Our target was a DUF6894 family protein from Bradyrhizobium, possibly a single domain of it. Its site combined a helical surface, neighbouring strands and several loops, and the binder was an antibody Fv.

The target sequence: CYSMPEPYFMRYFFHIEHDEAMSVDREGTEFATQLEADDYGARIASEIGMDDGDYTNSVVLVVDAKRQVVTRHPVYRRLSS

The starting binder: VH: QVQLVQSGAEVKKPGASVKVSCKASGYTSVIILIHWVRQAPGQGLEWIGKIFWFFGLEHFNQKFEDRATLTVDRSTSTVYMELSSLRSEDTAVYYCAKLPDPKGGYWGQGTTVTVSS VL: DIQMTQSPSSLSASVGDRVTITCRTSGNTSKDLAWYQQKPGKAPKLLIYNADNRADAVPSRFSGSGSGTDYTLTISSLQPEDFATYYCQHDEKKKVTFGGGTKVEIK

Predicted structure:
């Protein structure tokens, strides 16, 4: 037996947990590595914090295709800088 | 850095709708939030609204709330702005933009929409 | 919503002049105020963000100041390429507001 498939990418989902509610990423995004997906999640949290103070104290969840939470990235409000 | 490229000029009749696209291209950037701004001939800048890439969260200038729709197609890295029930005063250049970015804001090249009576 | 009053609406100046443009908000802000330059037929260009930080590649003759309700853009020595329209922009409570603009013309 052998393997020929070329998809080296795994799909990750980026949900945001705010208070008792969840905003769900239903599409997901493909990444070659979990580290890249995690970095992307951290970037999302940073960008939300810069642009929308209503989402302070929220958490971006990086979730793999097996619905396993890979990492959590807190959203911190961007201060004027 | 991200480059924002918009669709071409449009000519519409009153009562019609227009849908302007804004494609994000460039090296490995996360685009979370895109704003739409318009400018009528000889007039100032007018903010229409903004949309978050992932969460379907839209915020609008109240003036446009009942006529404007913002959507995202993540597979093509494209944001759309649709304005319905057009009238002559909607004639303007429409811009998409990332505002403000600490490294400098990015604006699309603008899309001229002409509503002829 | 926060109202923005930008003044003057236009001014005439000569190369080398010091130019001051003001933007007044109807309520206190968190210094999320930006300044843009726009030339005819072009998209606006960011000059200043967070009230007093120059954007990349913006000449040092441009500076911003202010807090609370009063903000100022200063061009210390006007150059030929600075004849343009300038806008302030405020981002508060999920909404963006632009000032009415200041057209800087050759005297």
């Amino acid at each position: 037996c052998y393997s020929m498939p070329e998809p080296y990418f795994m799909r990750y989902f980026f949900h945001i947990e705010h208070d008792e509610a969840m905003s769900v990423d239903r599409e997901g995004t493909e990444f070659a590595t979990q580290l890249e997906a995690d970095d992307y999640g951290a970037r999302i949290a940073s960008e939300i914090g810069m642009d929308d103070g209503d989402y302070t104290n929220s958490v971006v969840l990086v979730v793999d295709a097996k619905r396993q939470v890979v990492t959590r990235h807190p959203v911190y409000r961007r201060l004027s800088s | 850095q991200v480059q924002l490229v918009q669709s071409g000029a449009e000519v519409k009749k009153p009562g019609a709708s227009v849908k302007v696209s804004c494609k994000a291209s460039g090296y490995t950037s996360v685009i979370i939030l895109i704003h739409w701004v318009r400018q009528a001939p000889g007039q100032g800048l007018e903010w229409i609204g903004k949309i978050f890439w992932f969460f379907g969260l839209e915020h609008f200038n109240q003036k446009f709330e009942d006529r404007a729709t913002l959507t995202v197609d993540r597979s093509t890295s494209t944001v759309y702005m649709e304005l319905s029930s057009l009238r002559s005063e909607d004639t303007a250049v429409y811009y998409c933009a990332k505002l403000p970015d600490p490294k400098g804001g990015y604006w699309g090249q603008g899309t001229t929409v002409t509503v002829s009576s | 919503d926060i109202q923005m009053t930008q003044s003057p609406s236009s001014l005439s100046a000569s190369v080398g002049d010091r130019v001051t443009i003001t933007c007044r908000t109807s309520g206190n802000t968190s210094k999320d105020l930006a300044w843009y330059q726009q030339k005819p037929g072009k998209a606006p260009k960011l000059l200043i963000y967070n009230a007093d930080n120059r954007a990349d590649a913006v000449p040092s003759r441009f500076s911003g100041s202010g807090s609370g309700t009063d903000y100022t853009l200063t061009i210390s020595s006007l150059q030929p390429e600075d004849f343009a329209t300038y806008y302030c922009q405020h981002d508060e409570k999920k909404k963006v507001t632009f000032g009415g603009g200041t057209k800087v013309e050759i005297k």

All structures and outcomes here were computed, and none was tested experimentally. Numbering runs sequentially along each chain, and binder residues are marked VH or VL.

At the start, VH CDR-H1 and CDR-H2 covered the target's hydrophobic Y40, I44 and I48. Around them, VH K98 formed a salt bridge with the target's E47, and framework residue VH R74 paired with D25 and E27. Each variant was built on the best design so far, the reference, and compared with it.

We begin in CDR-H2, with F to W at VH position 55, which was predicted to bind better. The phenylalanine had rested against the target's I16, S23 and I48. Tryptophan kept these, reached V24, D25 and I44, and hydrogen-bonded to the backbone of F14. Its larger ring and NH donor may have helped in this setting, and the variant became the reference.

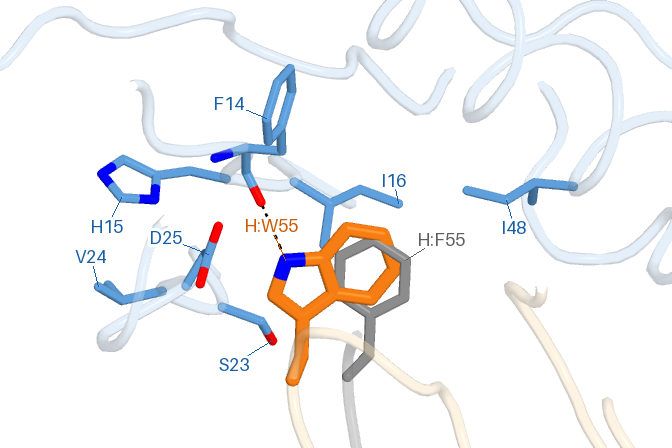
F to W at VH position 55 near the target's F14, I16, S23 and I48, with the old side chain gray, the new one orange and target residues blue. In every panel, a dashed line is a polar contact in that particular model; the text goes by what most predictions agree on, which may be fewer bonds.

With D to N at VL position 32, predicted affinity was maintained. In CDR-L1, a salt bridge to the target's R77 became a hydrogen bond, so a neutral polar partner apparently sufficed. The reference stayed.

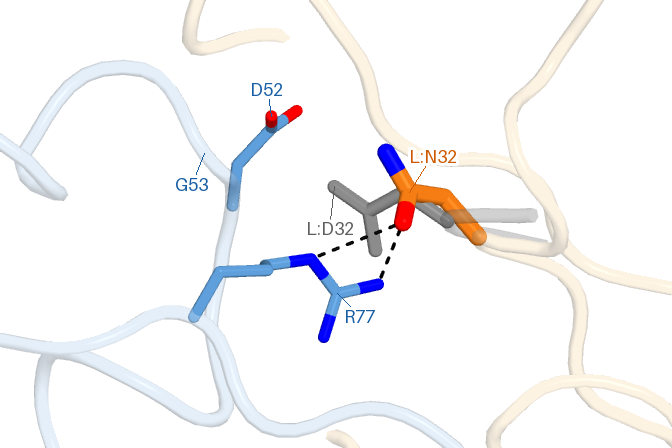
D to N at VL position 32, beside the target's D52, G53 and R77.

Under V to Y at VH position 30, the modelled interface was neither stronger nor weaker. This CDR-H1 valine had touched the target's Y40 and R43, whereas the larger tyrosine touched only R43. Valine was retained.

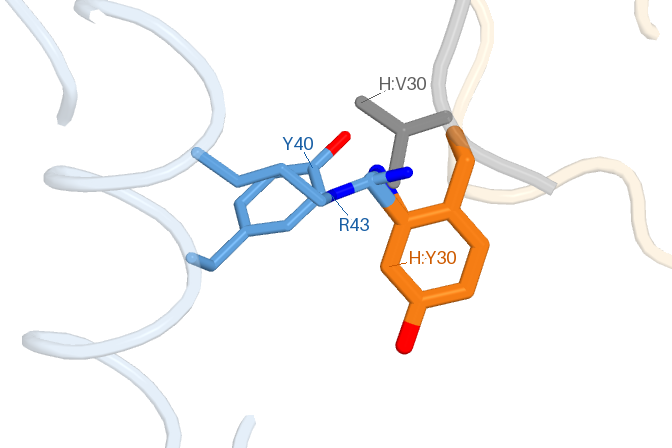
V to Y at VH position 30, with the target's Y40 and R43.

After F to L at VH position 54, the binder was expected to hold on about as tightly as the reference. The CDR-H2 ring had lain against the target's Y40 and I44. Leucine kept only I44, while VL K94 gained a salt bridge to D19. The substitution was not carried forward.

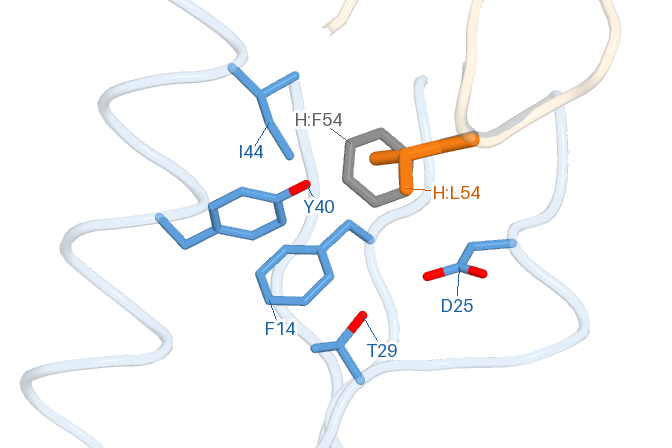
F to L at VH position 54, near the target's Y40 and I44.

The substitution L to M at VH position 99 was computed to be affinity-neutral. Both side chains in CDR-H3 merely grazed the target's D51, and leucine stayed.

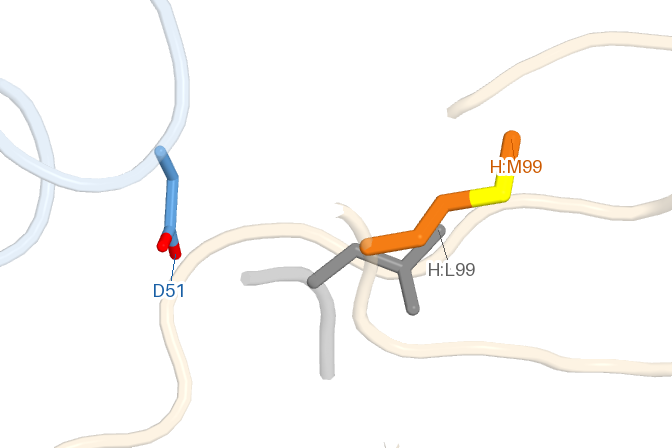
L to M at VH position 99, beside the target's D51.

Following K to N at VH position 103 together with D to N at VL position 32, predicted affinity was unchanged. Neither residue at VH 103 engaged the target consistently, and VL 32 again traded its salt bridge with R77 for a hydrogen bond. Neither substitution was kept.

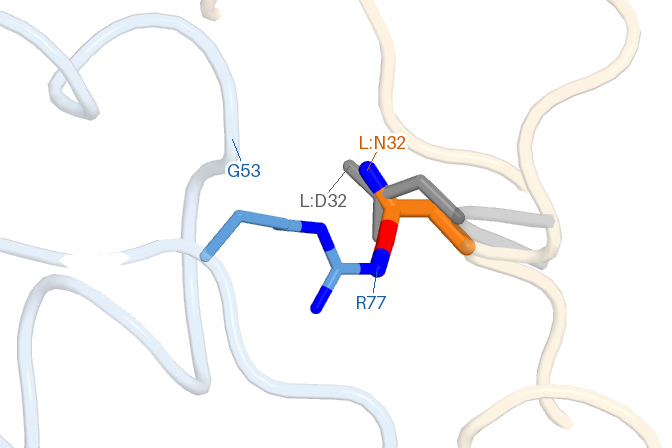
D to N at VL position 32, with the target's G53 and R77.

With H to Y at VH position 59, the modelled binder bound much as before. Both CDR-H2 side chains hydrogen-bonded to the target's Y55, so one polar ring seemed to stand in for the other. Histidine remained.

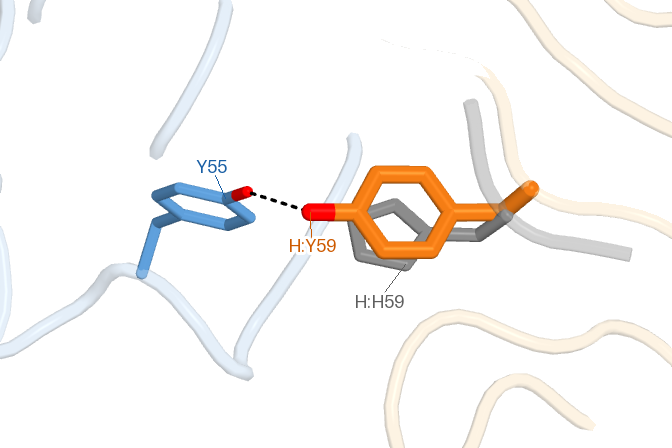
H to Y at VH position 59, beside the target's Y55.

For I to A at VH position 32, predicted affinity improved. This CDR-H1 isoleucine had pressed against the target's I44 and E47, while alanine only brushed these and I48. Meanwhile VH V30 reached I44, and VL K94 formed a salt bridge with D19. A smaller side chain may have let the loop settle more comfortably against the helix. This became the reference.

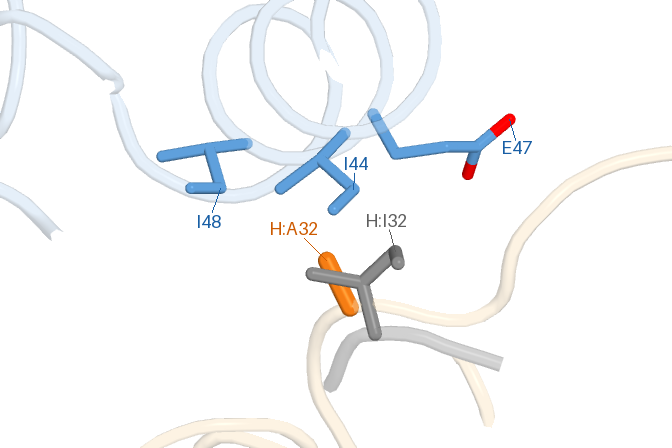
I to A at VH position 32, facing the target's I44, E47 and I48.

Under P to T at VH position 100 and D to N at VL position 91, the computed interface became stronger. In CDR-H3, proline had touched the target's D51, whereas threonine lay against M50. In CDR-L3, an aspartate that only skimmed D51 became an asparagine hydrogen-bonded to its backbone. Replacing an acid near another acid with a neutral donor makes chemical sense, but neither substitution was tested alone. Both entered the reference.

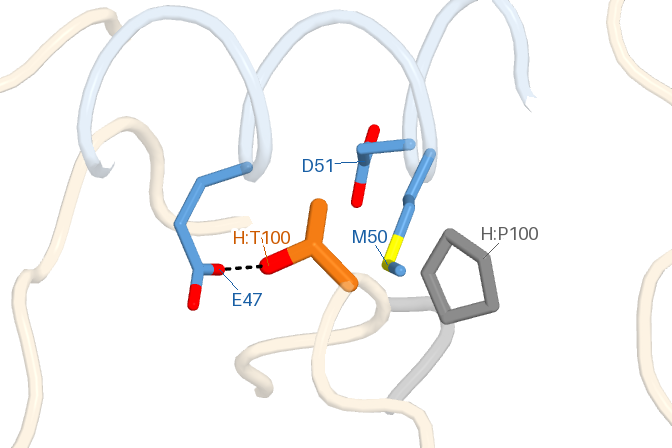
P to T at VH position 100, with the old binder laid onto the new pose, near the target's E47, M50 and D51.

After N to Q at VL position 53, the predicted grip was about that of the reference. In CDR-L2, asparagine had just reached the target's S80, and the longer glutamine hydrogen-bonded to the backbone of L79. That bond to the target's tail brought no evident benefit, and asparagine stayed.

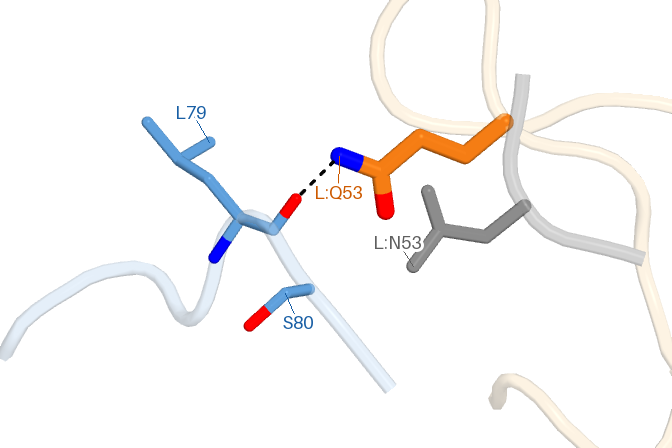
N to Q at VL position 53, near the target's L79 and S80.

The pairing of A to I at VH position 32 with P to Y at VH position 102 was predicted to reduce affinity. Isoleucine pressed on the target's I44, E47 and I48, which alanine had only brushed, and tyrosine took over proline's contact with M50. VH V30 lost I44, and VH W55 lost F14. This fitted the idea of crowding at position 32, although the tyrosine could also have contributed. Both were dropped.

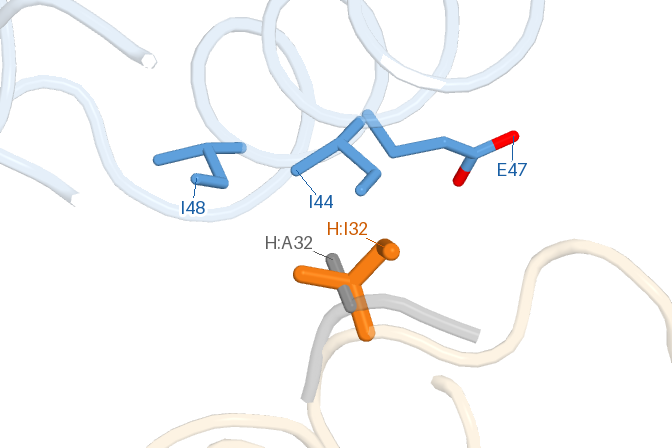
A to I at VH position 32, against the target's I44, E47 and I48.

Following W to N at VH position 55 and K to Y at VL position 94, computed affinity was far lower. Tryptophan had covered a broad patch between the target's strands and helix. Asparagine touched only S23 and V24, giving up the F14 backbone bond and the hydrophobic I16, I44 and I48. In CDR-L3, tyrosine lost lysine's salt bridge to D19, though it hydrogen-bonded to H18 and stayed against Y55. Either loss could have mattered, and the reference stood.

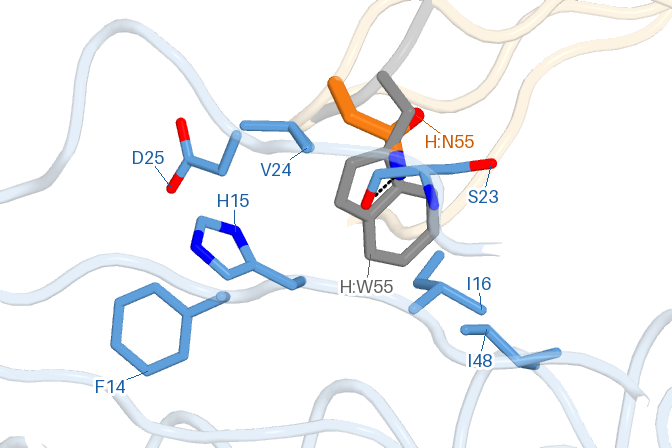
W to N at VH position 55, among the target's F14, I16, S23, V24 and I48.

With T to L at VH position 100, the binder was predicted to bind about equally well. Leucine kept threonine's contact with the target's M50 and added D51, while VH H35 stopped resting against D51. The extra hydrophobic bulk offered no apparent advantage, so threonine stayed.

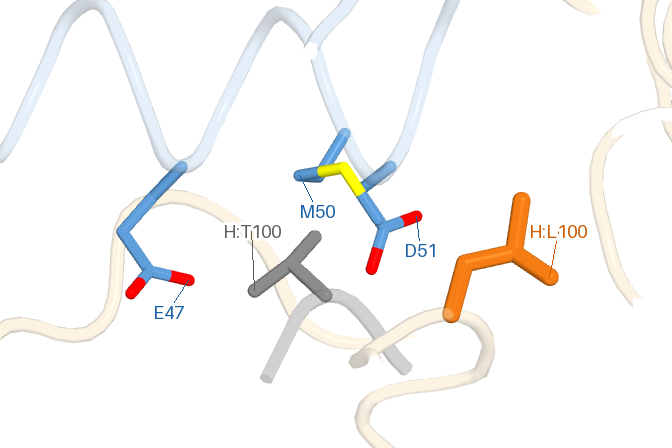
T to L at VH position 100, near the target's E47, M50 and D51.

For H to N at VH position 59 with D to S at VL position 52, expected affinity was maintained. Histidine's hydrogen bond to the target's Y55 gave way to a glancing contact, suggesting that the bond was dispensable. VL 52, in CDR-L2, had no lasting contact either way. Neither substitution was adopted.

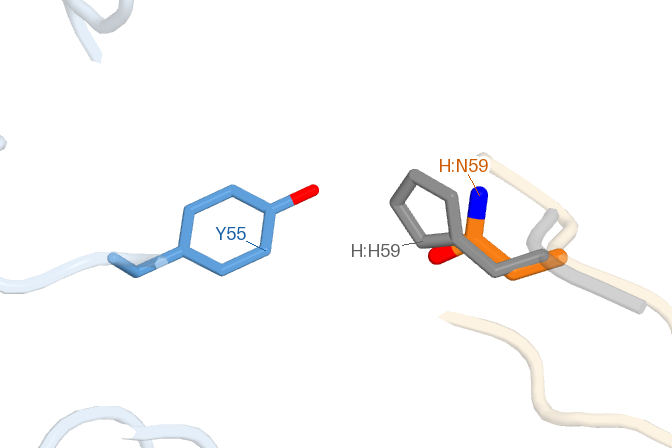
H to N at VH position 59, beside the target's Y55.

Under D to N at VL position 52, the modelled interface kept its strength. Aspartate had stood clear of the target, and asparagine only grazed S80, as might be expected at the rim of a site. Aspartate remained.

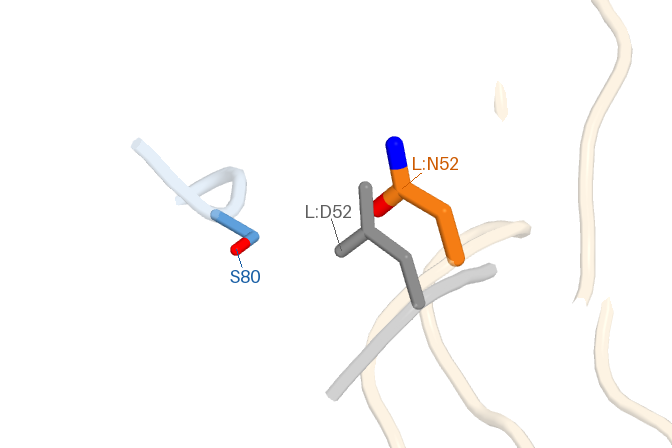
D to N at VL position 52, near the target's S80.

After W to F at VH position 55, the binder was predicted to hold on about as tightly as the reference. Phenylalanine lost the bond to the target's F14 backbone and the contacts with V24, D25 and I44, but still covered F14, H15, I16, S23 and I48. Elsewhere, CDR-H3 gained hydrogen bonds to M50 and D51, while VH R74 lost those to G28 and T29. Tryptophan's earlier advantage therefore seemed to depend on the surrounding design. It was nevertheless retained.

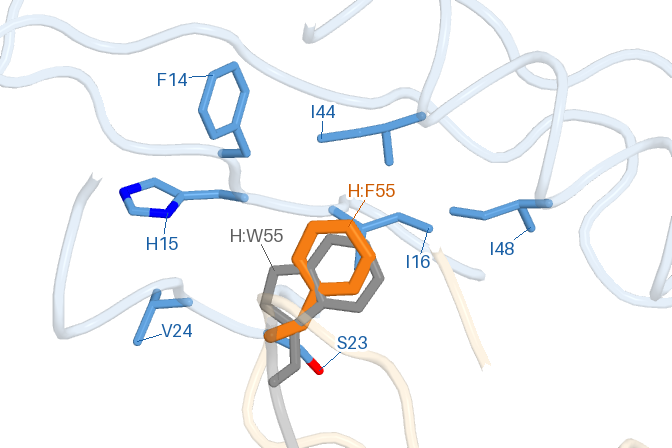
W to F at VH position 55, among the target's F14, I16, S23 and I48.

The substitution F to G at VH position 52 was modelled as affinity-reducing. This CDR-H2 ring had lain against the target's I48 and Y55, and glycine made no stable contact. Neighbours suffered too, as VH W55 lost F14 and D25, and VH H59 lost its bond to Y55. The ring probably both covered hydrophobic surface and braced the loop, and it stayed.

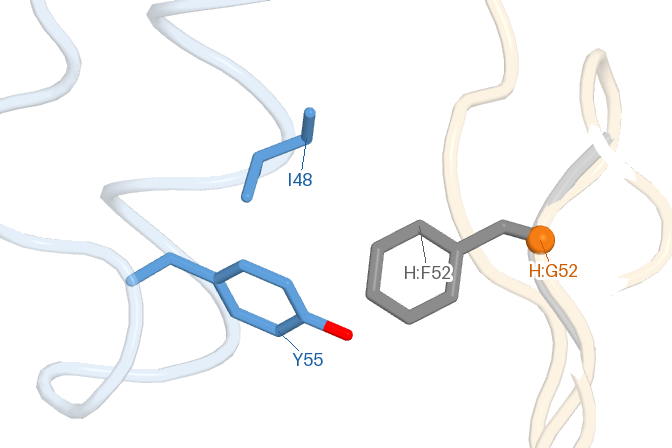
F to G at VH position 52, beside the target's I48 and Y55.

Following F to L at VH position 54, predicted affinity was higher. This time leucine kept both of phenylalanine's partners, the target's Y40 and I44, while VH W55 lost I44 and VH P102 lost M50. The contacts did not explain the gain. Since the same substitution had earlier been neutral, the intervening changes may have made leucine a better fit. This variant became the reference.

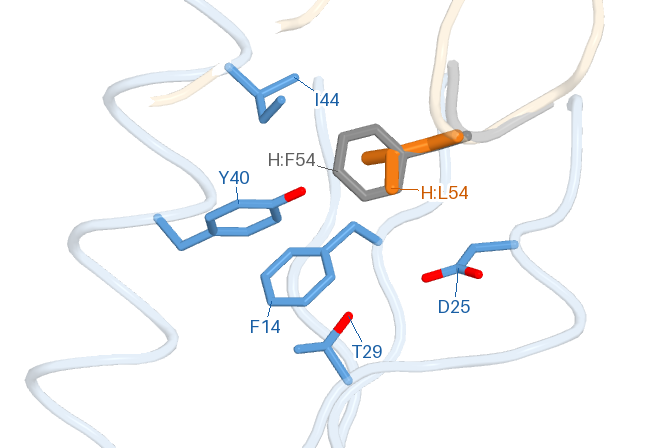
F to L at VH position 54, against the target's Y40 and I44.

That was the best design overall, carrying VH A32, L54, W55 and T100 with VL N91. Its interface was modelled confidently, and it was predicted to bind far better than the start.

The final binder: VH: QVQLVQSGAEVKKPGASVKVSCKASGYTSVIALIHWVRQAPGQGLEWIGKIFWLWGLEHFNQKFEDRATLTVDRSTSTVYMELSSLRSEDTAVYYCAKLTDPKGGYWGQGTTVTVSS VL: DIQMTQSPSSLSASVGDRVTITCRTSGNTSKDLAWYQQKPGKAPKLLIYNADNRADAVPSRFSGSGSGTDYTLTISSLQPEDFATYYCQHNEKKKVTFGGGTKVEIK

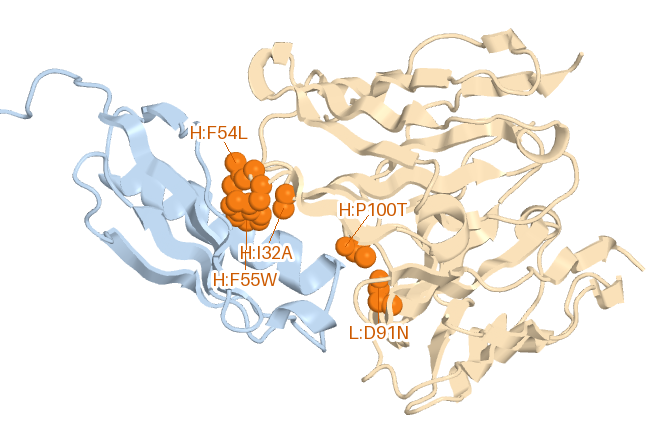
The whole final complex, with the target pale blue, the binder pale orange and side chains that differ from the start as orange spheres.

So what did this target want? The predictions favored a hydrophobic core built on CDR-H2: an aromatic ring at VH 52 against the target's I48 and Y55, another at VH 55 over F14, I16 and I48, and leucine at VH 54 against Y40 and I44. Beside the helix, they favored a small side chain at VH 32. Near the target's M50 and D51, they favored VH T100 together with the neutral donor VL N91, though leucine served equally at VH 100.

Around that core, the final model paired basic residues with the target's acids: VH K50 with D52, VH R74 with D25 and E27, VH K98 with E47, and VL K94 with D19. None of these was changed in isolation. The predictions argued against stripping the ring from VH 52 and, with less certainty because the substitutions came in pairs, against bulk at VH 32 and 102, a small polar residue at VH 55, or loss of the lysine at VL 94.